A nanobody against a putative monooxygenase from Marinomonas spartinae

The target was a putative monooxygenase from Marinomonas spartinae, possibly a single domain of the protein.

Target sequence: MTSELVLVANITAHSGKGEELKKALEALLKPTRAEDGCLQYDLHQSNTNPDGFVYFERWANRDVWLEHMKTDHIKTFLEVTKTIIAQFDVTELHKIG

Starting nanobody: QVQLVESGGGSVQAGGSLRLSCAASGSIDVFSIYGWFRQAPGKEREGVAALRGNGGRTYYADSVKGRFTVSLDNAKNTVYLQMNSLKPEDTALYYCAALHFWSTRPLDVDLYIYWGQGTQVTVSA

Modelled complex:
């Protein structure tokens, strides 16, 4: 039995490219939220690093999230940001409280 | 498009060494991790070793720790797997893989979306 997947995606642009990254990240919001099994997909910008961003995400299960990573909008995102993103870290979680 | 091409496989006697290479081409600037995986006959594909794309942190399956070393040559966009003290149990088809984000589970086969074709390693007793 699979359970909800919670994750944090930490994405940082190369110095000074934060606005380009922000636009690309914002473009993912609508198509991602429309995916079956996307329960929450919230974009945040760091209060101290204008080039740093965080998605807080909840998915119905891990398989749904793995399918999300294969969508055309994710592939397009990776292509348009290939010279913009400096760091992209994902931490998989489950809720305990 | 991203392409990963493995080479360096072959046959070797137990106790021997082989060095696998994986040449990456295409949009590799965004890769956060490179992984080596293997699949023995009748078994599922399993993680062997992984290396963070900035050349820092490495990860190894327990079965190969101390015998295998993963490394990256950024200038050639090539990742290597040095395999020493080979055992018949290491016989498998070895795959190079890449992931565009760093994960706390770097040997999880299900995370990787870029894969090479595989190179055969055969270790005789």
């Amino acid at each position: 039995m699979t359970s909800e997947l919670v994750l944090v995606a930490n994405i940082t642009a190369h110095s000074g490219k934060g606005e380009e990254l922000k636009k690309a990240l914002e473009a993912l919001l609508k198509p991602t939220r429309a995916e079956d099994g996307c329960l929450q997909y919230d974009l945040h910008q760091s209060n101290t690093n204008p080039d740093g961003f965080v998605y807080f995400e909840r998915w119905a299960n891990r398989d749904v999230w793995l399918e999300h990573m294969k969508t055309d909008h994710i592939k397009t995102f990776l292509e348009v940001t290939k010279t913009i993103i400096a760091q992209f870290d994902v931490t998989e979680l489950h809720k305990i409280g | 498009q991203v392409q990963l091409v493995e080479s360096g496989g072959g046959s070797v006697q137990a106790g021997g060494s082989l060095r696998l290479s994986c040449a990456a081409s295409g949009s590799i600037d965004v890769f956060s991790i490179y992984g080596w995986f293997r699949q023995a006959p009748g078994k599922e594909r399993e993680g062997v070793a992984a290396l963070r794309g900035n050349g820092g942190r490495t990860y190894y399956a327990d079965s190969v720790k101390g015998r295998f070393t993963v490394s990256l040559d950024n200038a050639k966009n090539t990742v290597y797997l040095q395999m020493n003290s080979l055992k018949p149990e290491d016989t498998a088809l070895y795959y190079c893989a890449a992931l565009h984000f760093w994960s706390t589970r770097p040997l999880d086969v299900d995370l990787y979306i870029y894969w090479g074709q595989g190179t055969q390693v055969t270790v005789s007793a």

The site lay where helices met a strand. The target's Trp65, Met69, Leu78, Phe88 and Val90 formed a hydrophobic patch, bordered by charged residues including Arg62, Lys82 and Glu92. Numbering runs sequentially along each chain and follows no antibody scheme.

All structures and binding outcomes here were computed predictions, not experimental measurements. Each mutant was built on and compared with the template, the best nanobody up to that point.

1. His100 in CDR3, which packed against the target's Met69, Leu78 and Phe88, was changed to Phe. The calculation favored the mutant, and it became the template. Phe100 kept the same partners, and its nonpolar ring probably suited them better than a polar imidazole.

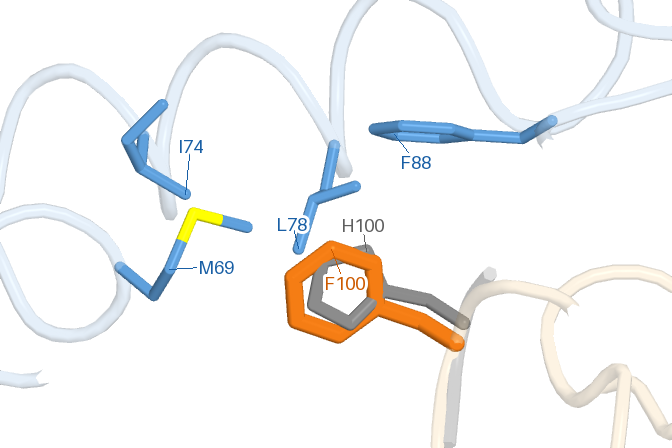
His100 to Phe beside target Met69, Ile74, Leu78 and Phe88, with the old side chain gray, the new one orange and target residues blue. Dashes in these pictures mark polar contacts in a single prediction; the text goes by what most predictions agree on, which may be fewer bonds.

2. Asp108 to Gln altered a CDR3 residue that formed a salt bridge with target Arg62. Predicted binding was weaker, so Asp stayed. Gln still hydrogen-bonded to Arg62 and the nanobody's Ile113 gained packing on target Met69, but these apparently could not replace the charge pairing.

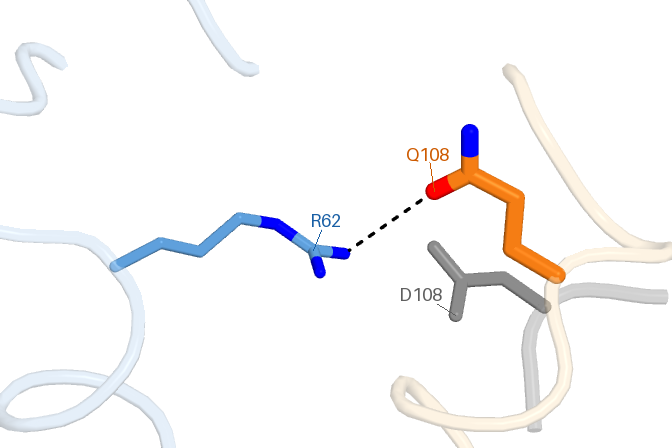
Asp108 to Gln near target Arg62.

3. Ser32 to Phe in CDR1 came with Asp110 to Glu and Ile113 to Arg in CDR3. On the target, Ser32 had grazed Phe88, Asp110 had paired with Arg62 and packed on Leu66, and Ile113 had rested on Lys70. The mutant outperformed in silico, and all three mutations were kept. Phe32 made no lasting contact, while Glu110 retained both partners but lay near the target's like-charged Asp63. Arg113 hydrogen-bonded to the backbone of target Met69, and the nanobody's Asp29 gained a salt bridge with target Lys82. The added polar contacts may have helped, though no mutation was isolated.

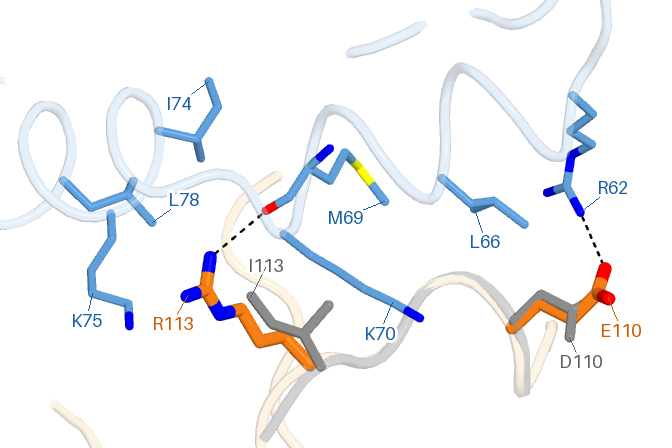
Ile113 to Arg and Asp110 to Glu, with target residues including Arg62, Leu66, Met69 and Lys70.

4. Asp29 to Asn in CDR1 was combined with Thr104 to Glu in CDR3. Asp29 had paired with target Lys82, while Thr104 had made a backbone hydrogen bond with target Val90 and packed on Thr91. The pair was predicted to stabilize the complex and entered the template. Asn29 simply packed on Lys82, and Glu104 only brushed Val90 and Thr91, so the contacts did not explain the gain.

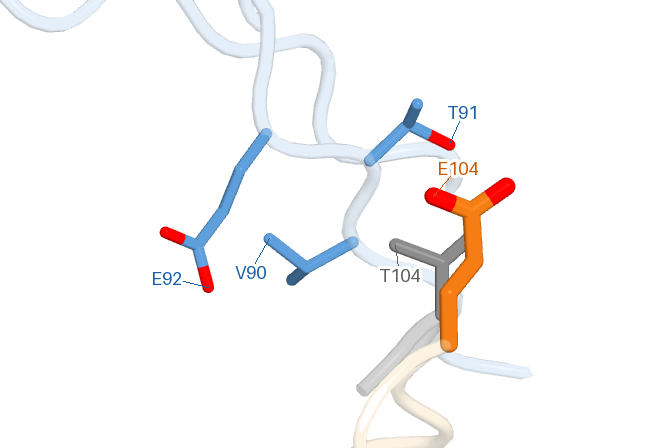
Thr104 to Glu beside target Val90, Thr91 and Glu92.

5. Arg113, lying against target Lys70 and near the like charge of Lys75, was mutated to Val. Predicted binding was essentially unchanged, and the template kept Arg. Val113 hardly reached target Met69, while the nanobody's Gly26 and Asn29 gained hydrogen bonds to target Lys82. Lost packing may have been offset by those bonds or by reduced repulsion.

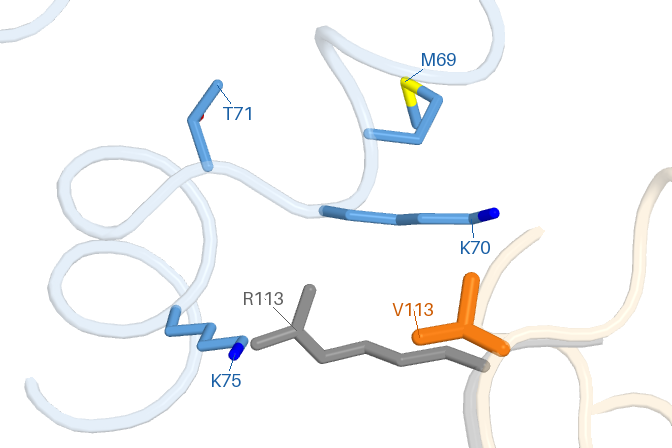
Arg113 to Val near target Met69, Lys70, Thr71 and Lys75.

6. Asn29 to Asp and Phe31 to Gln both fell in CDR1. Asn29 had packed on target Lys82, and Phe31 on target Leu78, Ile85, Gln87 and Phe88. This mutant was disfavored by the calculation and dropped. Asp29 did not recover its salt bridge, merely skimming Lys82 and Ile85, and Gln31 packed only on Gln87. Lost hydrophobic contact was a plausible cause, although the mutations were not separated.

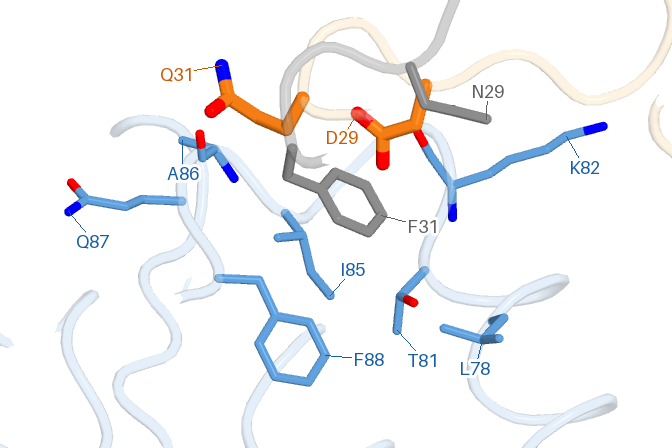
Phe31 to Gln and Asn29 to Asp, with target residues including Leu78, Lys82, Ile85, Gln87 and Phe88.

7. Ser27 to Trp in CDR1 accompanied Phe100 to Leu and Glu110 to Tyr. Ser27 had lightly touched target Lys82, Phe100 had covered target Met69, Ile74, Leu78 and Phe88, and Glu110 had paired with target Arg62. Predicted binding was much weaker, and none was kept. Trp27 reached Leu78, but that was also Leu100's sole remaining partner, and Tyr110 just grazed target Leu66. Thinner packing and the missing salt bridge could both have contributed.

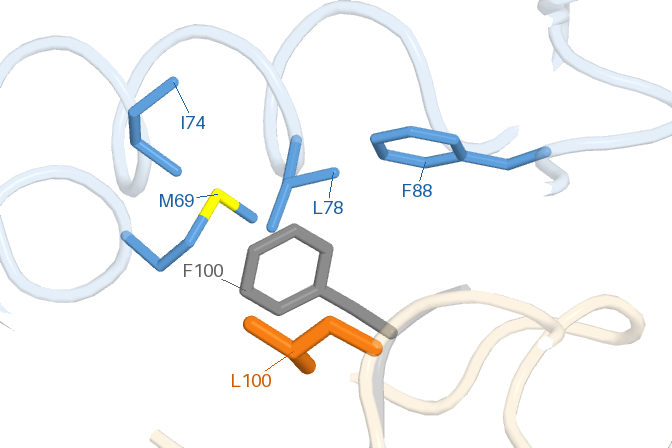
Phe100 to Leu beside target Met69, Ile74, Leu78 and Phe88.

8. Leu111 to Val and Arg113 to Thr changed CDR3 residues resting on target Trp65 and Lys70, respectively. The mutant underperformed in silico and was set aside. Both new side chains made only glancing contacts, and Val111 no longer packed on Trp65. The nanobody's Ser27 gained a hydrogen bond to target Glu79, while its Phe31 left target Gln87. Since position 113 had tolerated Val, shortening Leu111 was the likelier, though unproven, cause.

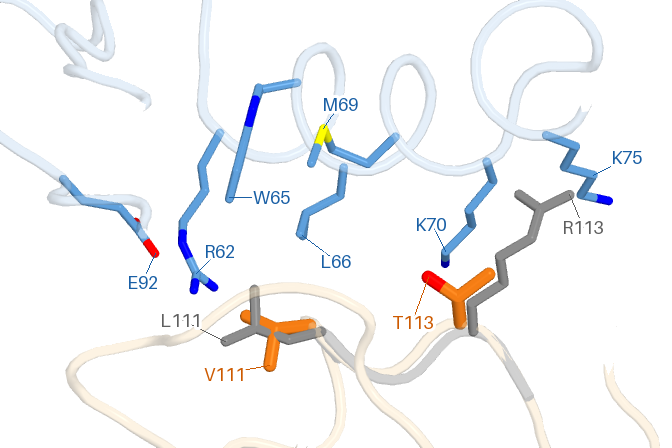
Leu111 to Val and Arg113 to Thr, with target residues including Trp65, Leu66, Met69 and Lys70.

9. Phe31 to Leu replaced the ring that sat against target Leu78, Ile85, Gln87 and Phe88. This was computed to be strongly unfavorable, and Phe remained. Leu31 packed on target Ile85, Ala86 and Gln87 but, like Gln earlier, missed Leu78 and Phe88. Reaching that part of the patch seemed to require the ring's size and shape.

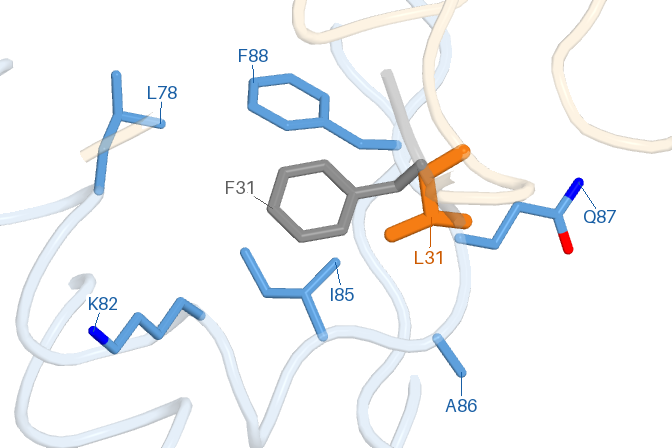
Phe31 to Leu among target Leu78, Lys82, Ile85, Ala86, Gln87 and Phe88.

10. Phe101 in CDR3, nestled against target Trp65, Met69, Phe88 and Val90, was mutated to Ile. The change was predicted to destabilize the complex severely and was rejected. No reliable binding arrangement emerged, so new contacts could not be assigned. A smaller, branched side chain presumably could not fill the ring's place.

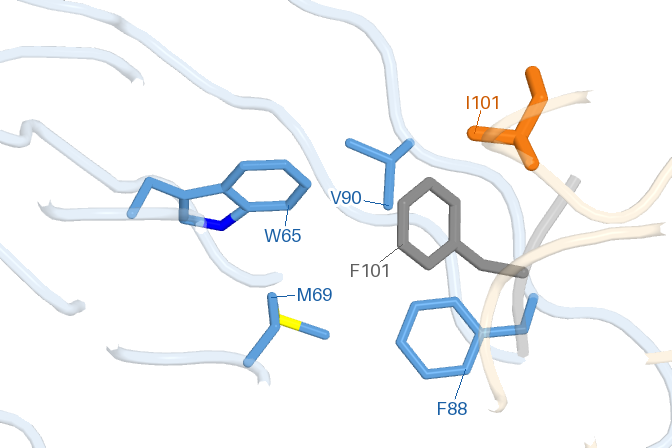
Phe101 to Ile with target Trp65, Met69, Phe88 and Val90.

11. Trp102 to Phe was paired with Leu107 to Phe, both in CDR3. Trp102 had made backbone hydrogen bonds with target Phe88 and Val90 and packed on Asp89, whereas Leu107 had no stable partner. Predicted binding was stronger, making this the new template. Phe102 preserved those interactions and Phe107 stayed clear of the target, leaving the improvement unexplained by contacts.

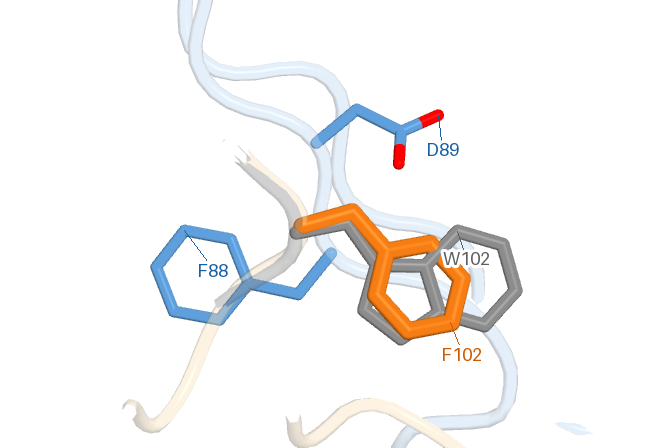
Trp102 to Phe beside target Phe88 and Asp89.

12. Phe101 to Leu came with Arg105 to Glu. Phe101 had occupied the patch around target Trp65 and Phe88, while Arg105, also in CDR3, had paired with target Glu92 close to the like-charged Arg62. The calculation heavily disfavored the mutant, which was discarded. Again the nanobody could not be placed reliably. Losing the ring may have sufficed, as with Ile, but Glu105 could also have repelled Glu92.

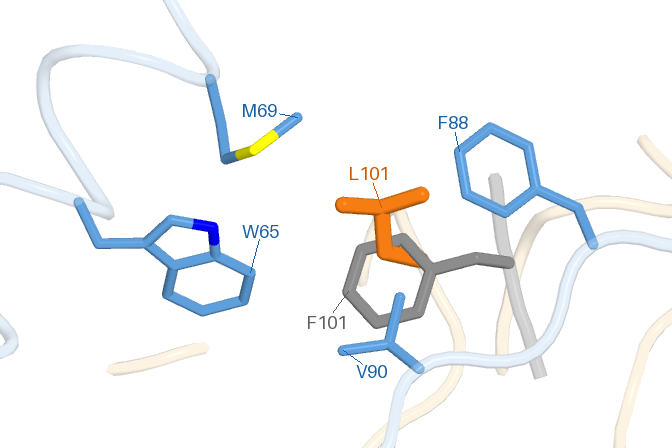
Phe101 to Leu with target Trp65, Met69, Phe88 and Val90.

13. Gly53 to Thr and Asn54 to Ser altered CDR2 residues with no persistent target contact. The pair was computed to be unfavorable, and the template stood. Ser54 hydrogen-bonded to target Gln87, but the nanobody's Phe31 lost target Ile85, Gln87 and Phe88, while its Phe32 settled on Ile85, Ala86 and Gln87. That CDR1 rearrangement may have cost more than the new bond supplied.

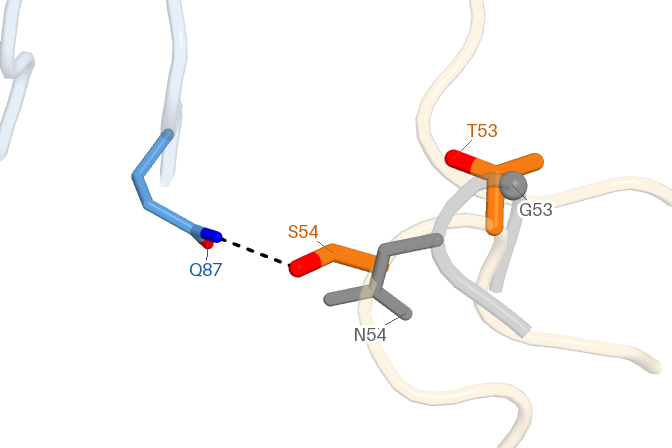
Asn54 to Ser and Gly53 to Thr near target Gln87.

14. Ile33 to Leu changed a CDR1 residue that had no steady partner on the target. The mutant underperformed in silico and was not retained. Leu33 also stayed off the target, and the nanobody's Asn29 gained a hydrogen bond to the backbone of target Lys82. The contacts offered no reason for the decline.

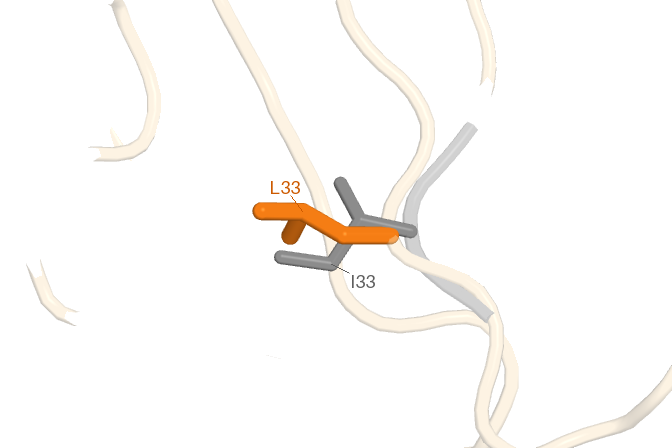
Ile33 to Leu, with no target residue close enough to draw.

15. Leu99 in CDR3, likewise without a lasting target contact, was mutated to Arg. Predicted binding was far weaker, so Leu stayed. Arg99 did not engage the target either. The nanobody's Ser27 and Arg52 gained polar contacts with target Glu79 and Asp89, respectively, but its Arg105 lost target Glu92. A long, charged side chain here may have disturbed the loop's conformation.

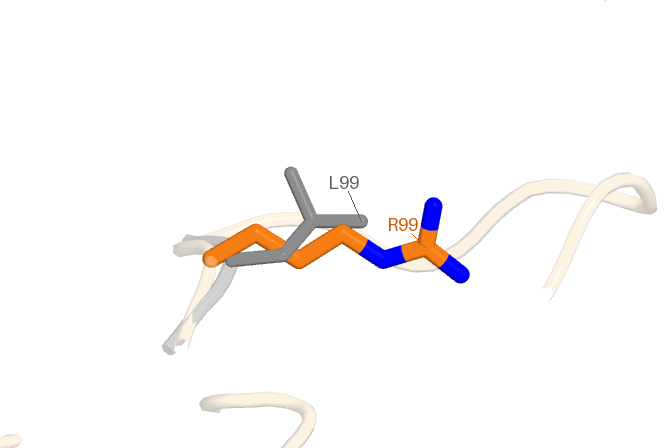
Leu99 to Arg, with no target residue near enough to show.

16. Arg105, paired with target Glu92 and close to target Arg62, was changed to Ser. This was predicted to destabilize the complex, and Arg was retained. Ser105 made no steady contact, although the nanobody's Gly26 and Asn29 gained hydrogen bonds to target Lys82. The salt bridge was apparently worth more than relief from the neighboring positive charge.

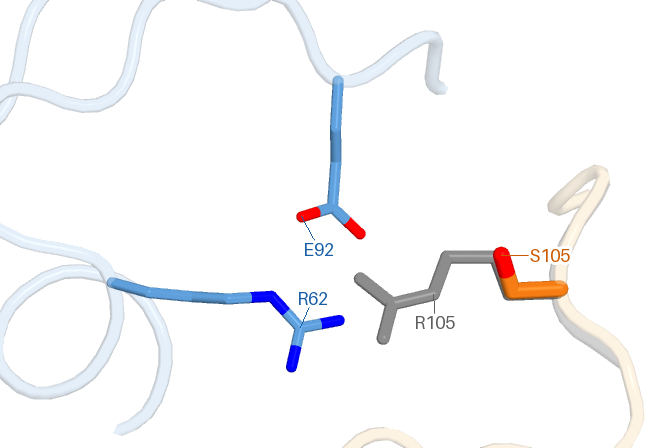
Arg105 to Ser near target Arg62 and Glu92.

17. Phe31 to Leu was combined with Glu110 to Ser. Phe31 had packed on target Ile85, Gln87 and Phe88, and Glu110 had paired with target Arg62 and leaned on Leu66. The mutant underperformed badly in silico and was dropped. Leu31 again missed Phe88, while Ser110 kept Leu66 but only hydrogen-bonded to Arg62. Leu31 alone had been very costly in an earlier template, so Ser110's share was uncertain.

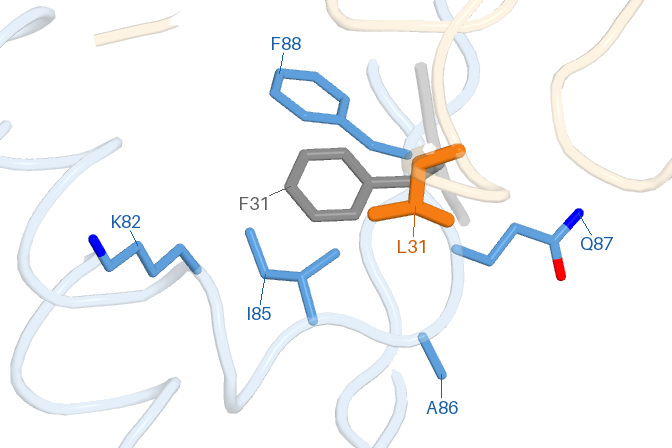
Phe31 to Leu beside target Lys82, Ile85, Ala86, Gln87 and Phe88.

The best design was mutant 11, carrying Asn29, Phe32, Phe100, Phe102, Glu104, Phe107, Glu110 and Arg113. Its interface was modelled with confidence, and its predicted binding was far stronger than that of the starting nanobody.

Final nanobody: QVQLVESGGGSVQAGGSLRLSCAASGSINVFFIYGWFRQAPGKEREGVAALRGNGGRTYYADSVKGRFTVSLDNAKNTVYLQMNSLKPEDTALYYCAALFFFSERPFDVELYRYWGQGTQVTVSA

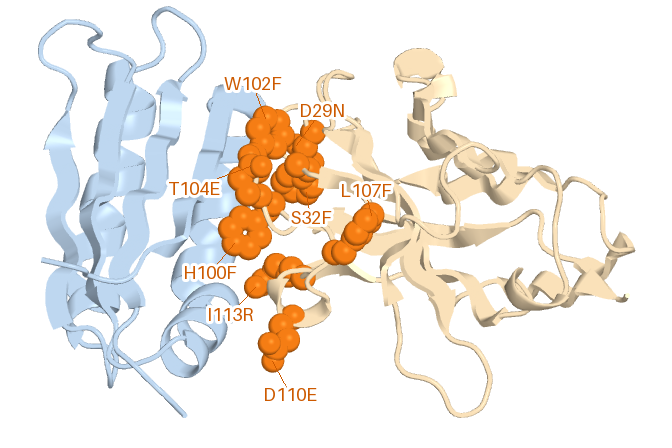
The final complex, with the target pale blue, the nanobody pale orange and side chains that differ from the start shown as orange spheres.

For this target, the predictions favored aromatic rings at nanobody positions 31, 100 and 101, spread over the target's hydrophobic surface around Phe88. Beside them, Phe102 paired its backbone with the target strand, and Leu111 covered target Trp65. At the rim, the predictions favored complementary charges: Asp108 and, less certainly, Glu110 facing target Arg62, and Arg105 facing target Glu92. Position 113 accepted either Arg or Val.

The calculations argued against aliphatic substitutes for Phe31 or Phe101, and against neutralizing Asp108 or Arg105. They also favored leaving the nanobody's Ile33, Leu99 and Gly53–Asn54 pair alone, even though none held a steady contact with the target.